Scientist: The target is a polymerase nucleotidyl transferase domain-containing protein from the TACK group, with this sequence: MLTLPKLRRKEYREHLYKFVHRVLEREDIVGILLFGSVAKGLEKPFPESDIDVLVVARNLPENIYRRRMENLKYKEGAESVEDIWLTPKELLEGIEGGWGVILDAVADGIIIYDKEGLLKKAKTLVLKKFKRIGKIWVLKQ

The starting design is a 76-residue minibinder: MKVITIFMPLSNKNYKNPELNPKATLEEKGGGYRLKIQLKKSDDTEKELTEILKKADFTDEEIYELIEEIMKELSQ

Folding the sequences together gives this model.
Amino acid sequence: MLTLPKLRRKEYREHLYKFVHRVLEREDIVGILLFGSVAKGLEKPFPESDIDVLVVARNLPENIYRRRMENLKYKEGAESVEDIWLTPKELLEGIEGGWGVILDAVADGIIIYDKEGLLKKAKTLVLKKFKRIGKIWVLKQ
Amino acid sequence: MKVITIFMPLSNKNYKNPELNPKATLEEKGGGYRLKIQLKKSDDTEKELTEILKKADFTDEEIYELIEEIMKELSQ
């Protein structure tokens, strides 16, 4: 189910929507999540903030440089987007490994696309197993 | 006795010597670090925890917030 947030600033909204629609032309997308300052409504005037997007896809090169190079095309005309691409396995490993960016994104982010509830389950897992004290993530007892 | 696991920010790079406190273990996973601290409720627990967190390069604000919540949980 696709849910596009109404961002308060038109230019960020236009970049986000263009990026998301192009990404979803792939058949292997299982999740798209908006996070960071734009998701929180704390962004600076365009173009000073990034639009942070997490994309979960099944078929990605293992090499991070190649992954970034191949995915640049999705940012054509949406250059304010800063994208992180993970497989479902890498998402779970990032959660278990305590990657602050992943924990923050999954806990606070806005779900745009969530095939089979992957991102909803990831958020439930984060909030069940961890708590945040200030900016620091701690395992629950 | 409880084991508290704190996920360290990547910017905390000064805690590299696990021998500094036998109750604390630094575990690397996925490019990040976990600080595991064995705690037993005692009159010295808050002081010991504060010293461990200072040596692990947490800020005073982070330490204050962590201590408040951890000591509260130890009292339950």

How does it sit on the target?

Colleague: The predictions give it no reliable position. All the structures and binding effects here come from computation, not measurement.

Scientist: The first step is Phe7Asn/Leu66Phe, in the binder's first strand and second helix, where neither residue has known contacts. Could it weaken binding?

Colleague: Yes, it likely does. It trades a strand's aromatic ring for a polar group and enlarges a helix residue, but without a settled pose the cause is unclear.

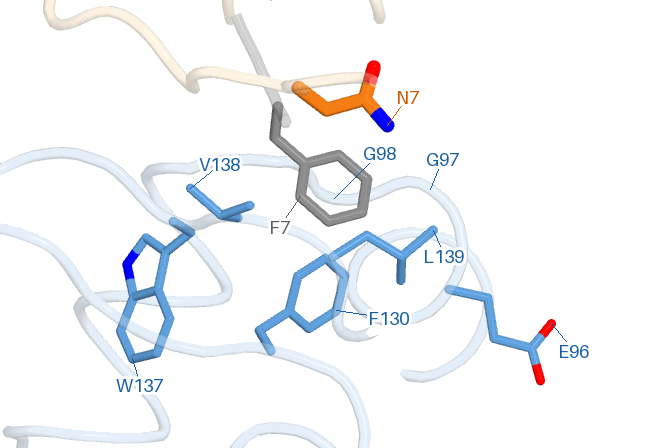
Phe7Asn near target Phe130 and Trp137, with the old side chain gray, the new one orange and target residues blue. Throughout, dashed lines are the polar contacts of just the one model drawn; a bond that most other predictions lack is treated as absent in the text.

Scientist: How does Phe7Ile/Leu66Ala, at the same positions, alter the interaction?

Colleague: It is predicted to diminish it. Both side chains stay nonpolar but shrink, and the placement remains uncertain.

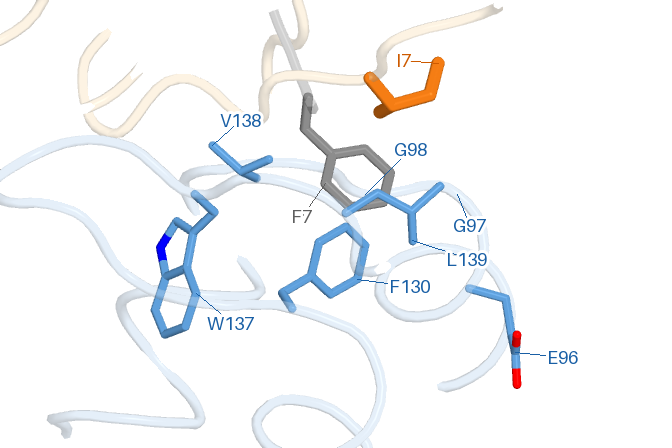
Phe7Ile near target Phe130 and Trp137.

Scientist: Ile4Glu/Glu65Lys changes that strand and helix elsewhere, again with no contacts to go on. Should it bind worse than the start?

Colleague: Yes, worse is the prediction. It adds a charge to the strand and reverses one on the helix, and no clear pose emerges to explain the result.

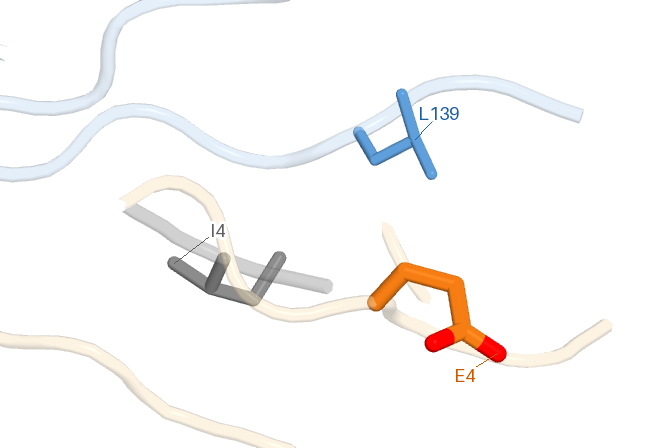
Ile4Glu near target Leu139.

Scientist: Estimate the effect of Glu62Asn, at another second-helix position with no known partner.

Colleague: It likely impairs binding. The side chain loses length and charge, but the binder still has no dependable position.

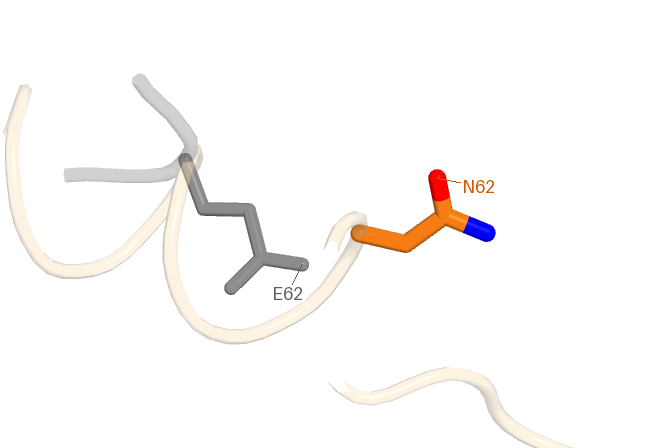
Glu62Asn, with no target residue close enough to show.

Scientist: Could Glu65Lys/Glu73Asp, replacing two unplaced glutamates on that helix, weaken the interaction?

Colleague: Unlikely; it should strengthen it, and this becomes the best design so far. A defined pose appears: Lys65 rests against target Ile133, while Asp73 touches target Gln141 and hydrogen-bonds to its backbone. Lysine's hydrocarbon stem may suit the isoleucine, though neither change can take the credit alone.

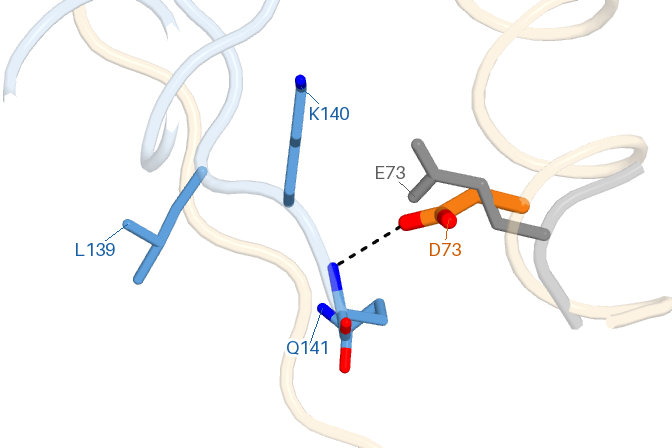
Glu73Asp near target Leu139, Lys140 and Gln141.

Scientist: In that design, first-strand Met8 lies against target Ile136, and second-helix Glu69 against target Lys131 and Ile133. What does Met8Val/Glu69Asp do?

Colleague: The predicted interaction is diminished, and the pose becomes uncertain. Both replacements are shorter, so one or both may fit the target's isoleucines less well.

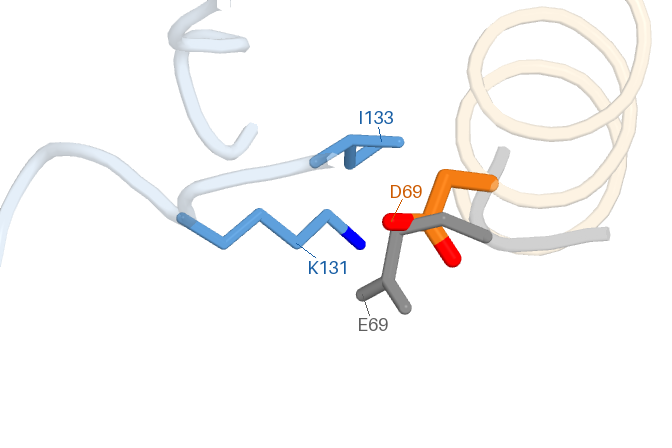
Glu69Asp near target Lys131 and Ile133.

Scientist: Binder Phe7 contacts target Gly97, Gly98, Phe130 and Trp137, and shares a backbone hydrogen bond with Trp137. Should Phe7Trp bind worse than the best design so far?

Colleague: Yes, it is expected to, and it has no reliable pose. The site may accommodate a single ring more easily than tryptophan's fused pair.

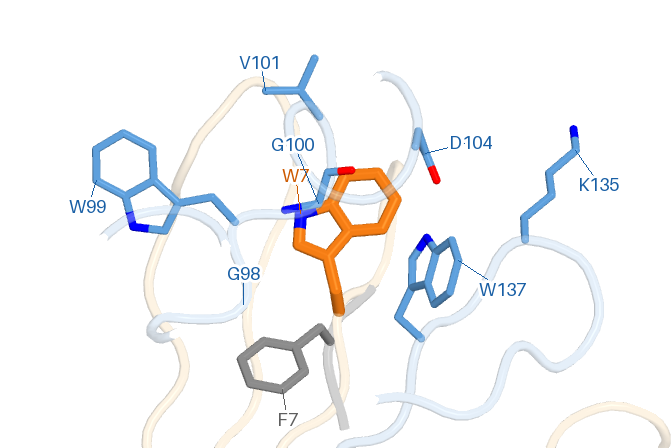
Phe7Trp near target Gly98, Trp99 and Trp137.

Scientist: Lys29, in the binder's second strand, makes no lasting target contact. What is your estimate for Lys29Asn?

Colleague: It likely improves binding, so it is carried forward. Asn29 hydrogen-bonds to the backbone of target Gly97 and Gly98. Glycines leave their backbone accessible, which probably suits a short amide.

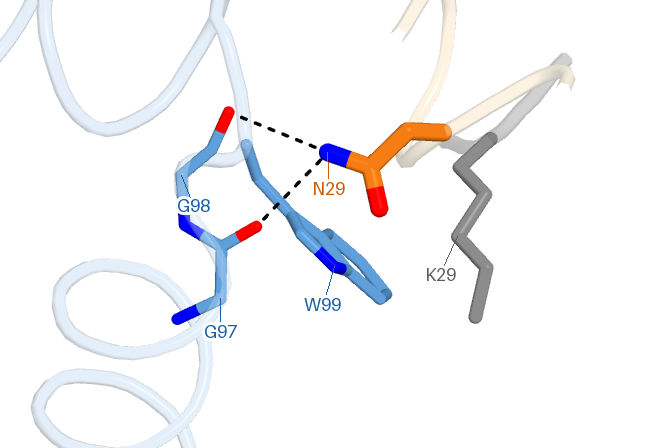
Lys29Asn near target Gly97, Gly98 and Trp99.

Scientist: In the binder's first strand, Val3 hydrogen-bonds through its backbone to target Gln141, and Phe7 keeps its contacts. Could Val3Lys/Phe7Asn weaken the interaction?

Colleague: Yes, probably by a lot, and the pose is no longer dependable. Losing the ring beside the target's aromatics is a plausible cause, but Lys3 may contribute too.

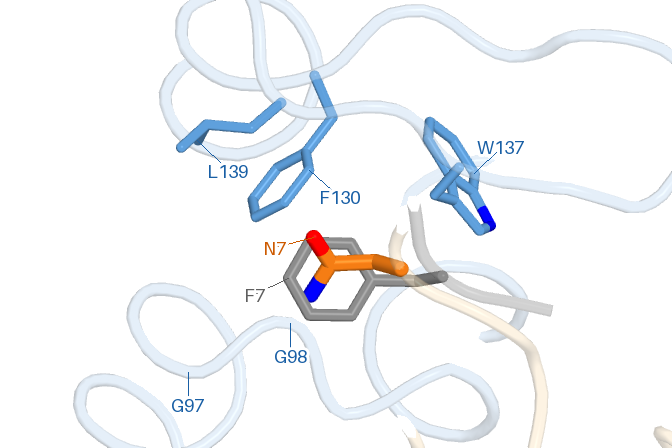
Phe7Asn near target Gly97, Gly98, Phe130 and Trp137.

Scientist: How does Leu10Lys/Asn12Glu alter things? Both sit in a binder loop, with no persistent target contact.

Colleague: The modelled interaction is enhanced, and both changes stay. Glu12 meets target Lys135 and forms a salt bridge, while Lys10 finds no steady partner. The charge pairing may help, but it is not tested separately.

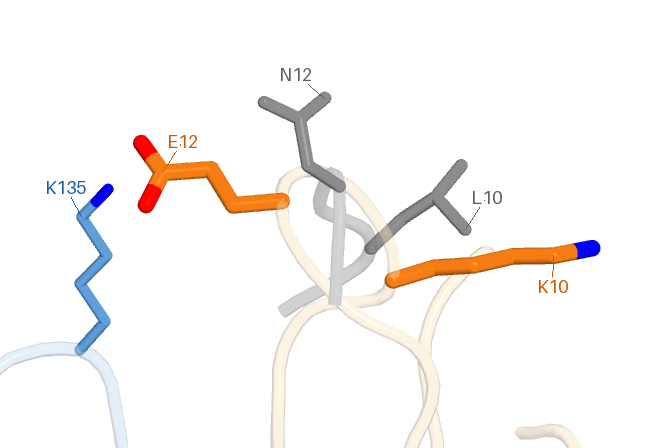
Leu10Lys/Asn12Glu near target Lys135.

Scientist: Binder Phe7 now touches target Gly98, Phe130 and Trp137. In choosing what to keep, should we expect Phe7Tyr to bind worse?

Colleague: No, it is predicted to bind about the same, so Phe7 stays. Tyrosine keeps those contacts and the backbone bond to Trp137, and also touches target Gly97. Its shared ring seems to do the work, with little gained from the hydroxyl.

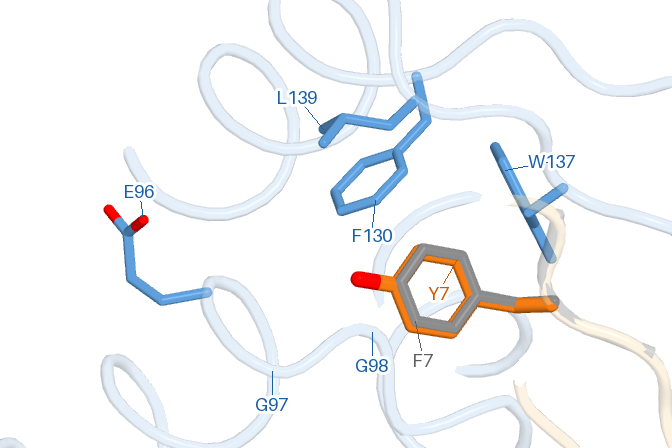
Phe7Tyr near target Gly97, Gly98, Phe130 and Trp137.

Scientist: Binder Ile6, in the first strand, rests on target Val138, and Lys65 on target Ile133. Estimate the effect of Ile6Asp/Lys65Met.

Colleague: It likely impairs binding severely, leaving no trustworthy pose. Aspartate is a poor partner for valine and tends to disfavor strands, although the helix change could share the blame.

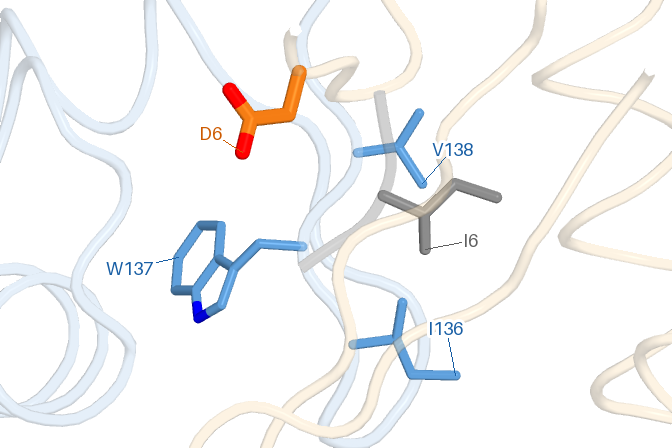
Ile6Asp near target Ile136, Trp137 and Val138.

Scientist: Binder Ile4 only grazes target Gln141. Could Ile4Phe weaken the interaction?

Colleague: Yes, it likely weakens it. Phe4 settles against Gln141 and binder Glu69 gains a salt bridge to target Lys131, but binder Ile6 loses target Val138. The bulky ring may shift the strand, costing more than the new contacts return.

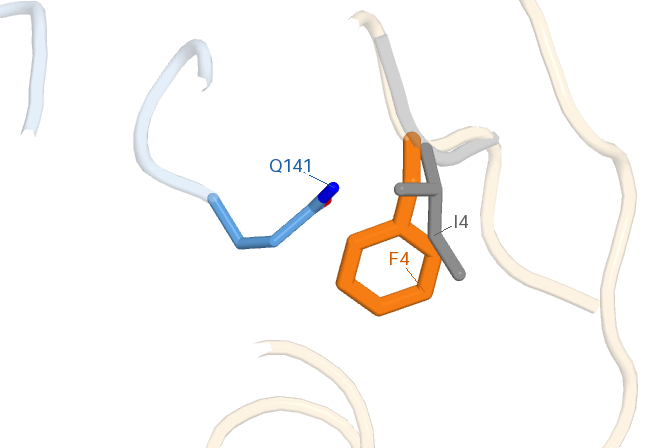
Ile4Phe near target Gln141.

Scientist: Binder Glu69 lies against target Lys131 and Ile133. How does Glu69Ala change the interaction?

Colleague: It is predicted to enhance it, giving a new best design so far. Ala69 touches only Ile133. A small, helix-favoring methyl group may suit that nonpolar neighbor better than an acid does, even with a lysine nearby.

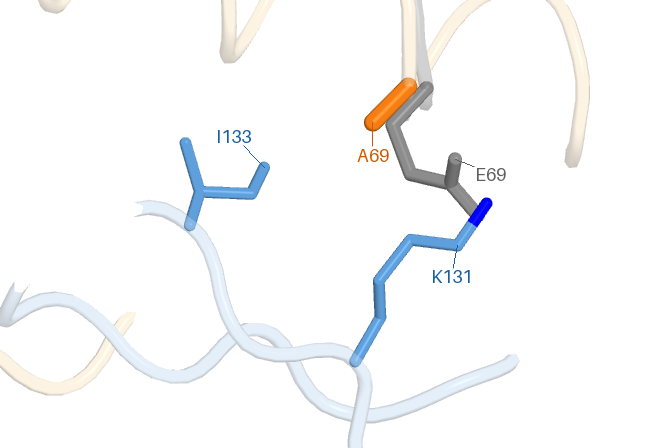
Glu69Ala near target Lys131 and Ile133.

Scientist: Phe7Tyr/Lys40Val changes the ring beside target Phe130 and Trp137, plus a binder loop residue with no steady contact. Should it bind worse than that design?

Colleague: Yes, far worse in the predictions. Tyr7 preserves the ring's contacts, Val40 has no stable partner, and binder Ala69 adds contact with target Lys131, so the interface doesn't explain the drop. Tyrosine's earlier neutrality casts suspicion on Val40, though that was before Glu69Ala.

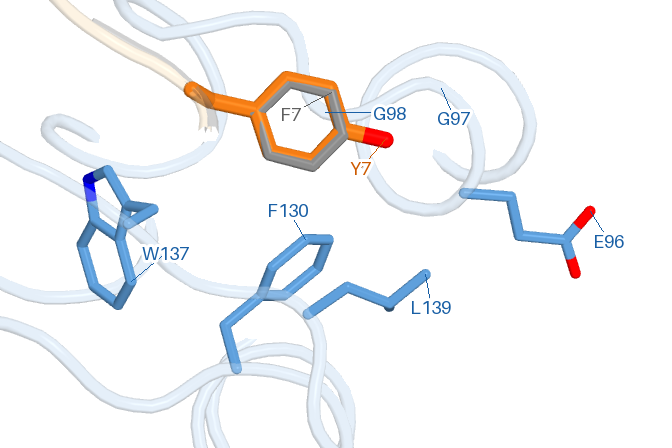
Phe7Tyr near target Gly97, Gly98, Phe130 and Trp137.

Scientist: Gly30, in a binder loop, just brushes target Trp99. Does Gly30Trp improve, impair or maintain binding?

Colleague: It likely impairs it greatly. Trp30 does lie against Trp99, but binder Asn29 loses its bonds to target Gly97 and Gly98, and binder Leu74 loses target Gln141. The loop may need glycine's small size or flexibility to position Asn29.

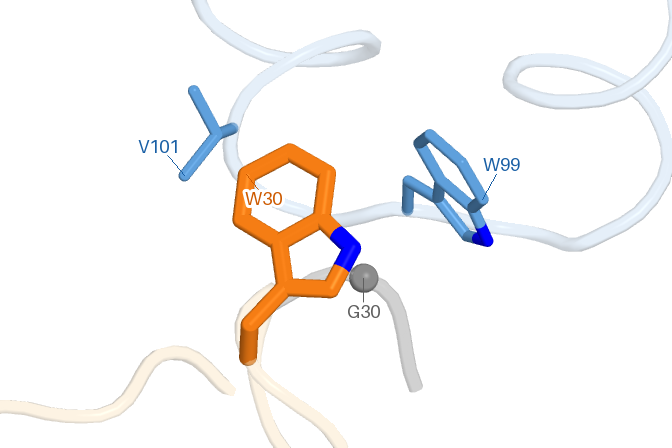
Gly30Trp near target Trp99 and Val101.

Scientist: Could Phe7Tyr/Ser42Thr weaken binding? Phe7 sits as before, and Ser42 is in a binder loop with no regular target contact.

Colleague: Yes, it likely does. Tyr7 retains the same partners and Thr42 gains none, so the contacts offer no explanation.

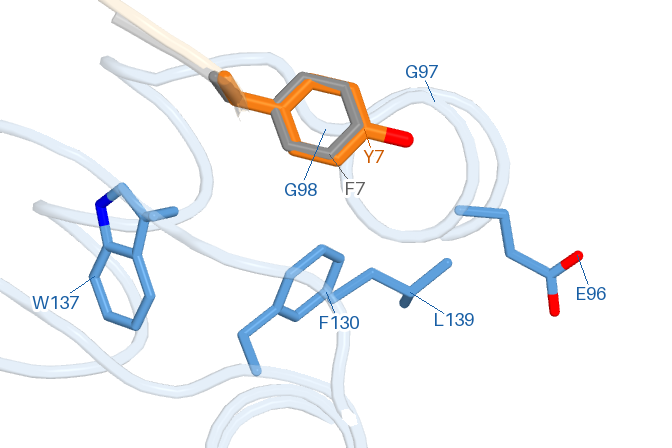
Phe7Tyr near target Gly97, Gly98, Phe130 and Trp137.

Scientist: Gly32, in the binder's third strand, has no lasting contact, while Ala69 rests on target Ile133. What does Gly32Lys/Ala69Lys do?

Colleague: The predicted interaction is greatly diminished, and the placement becomes uncertain. Lys69 could crowd Ile133 or repel target Lys131, and Lys32 could disturb the binder's fold; the two can't be separated.

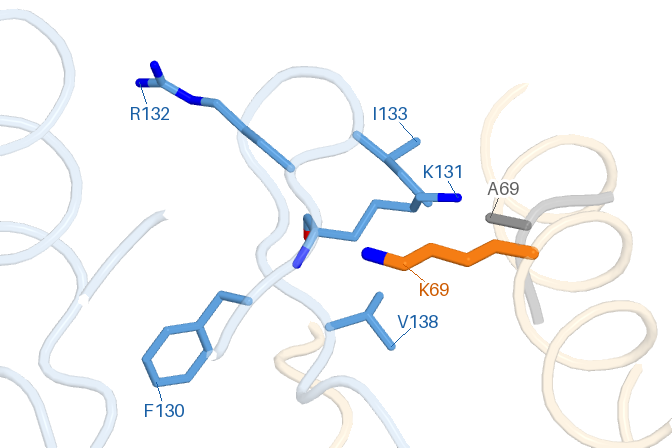
Ala69Lys near target Lys131, Arg132 and Ile133.

Scientist: Which design is best overall?

Colleague: The one carrying Leu10Lys/Asn12Glu/Lys29Asn/Glu65Lys/Glu69Ala/Glu73Asp, which has a well-defined modelled interface and is predicted to bind far better than the start: MKVITIFMPKSEKNYKNPELNPKATLEENGGGYRLKIQLKKSDDTEKELTEILKKADFTDEEIYKLIEAIMKDLSQ

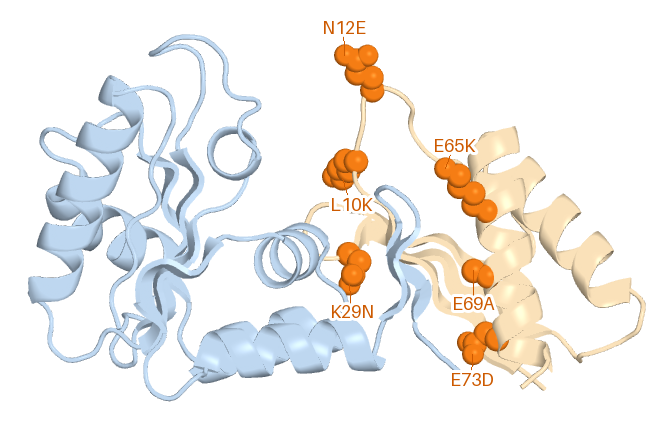
The final complex, with the target pale blue, the binder pale orange and the changed side chains as orange spheres.

Scientist: So what does this target want from a binder?

Colleague: The predictions favor a strand paired with the target's own, through backbone bonds from binder Thr5 to target Leu139 and binder Phe7 to target Trp137. Position 7 suits a single aromatic ring beside target Gly97, Gly98, Phe130 and Trp137. Nonpolar Ile6 and Met8 cover target Val138 and Ile136, with binder Phe58, Glu62 and Leu66 also meeting Ile136. Along the helix, Lys65, Leu66 and a small, uncharged Ala69 gather around target Ile133.

At the edges, they favor short polar side chains that reach target backbone: Asn29 for Gly97 and Gly98, and Asp73 for Gln141. An acid at binder position 12 may help near target Lys135, though that salt bridge is not a steady feature of the final model.

They disfavor extra bulk at binder positions 4, 7 and 30. Less certainly, since these come in paired changes, they argue against losing the ring at 7 or placing a charge at 6 or 69. A new contact seems a poor trade when it displaces the strand's packing or Asn29's hydrogen bonds.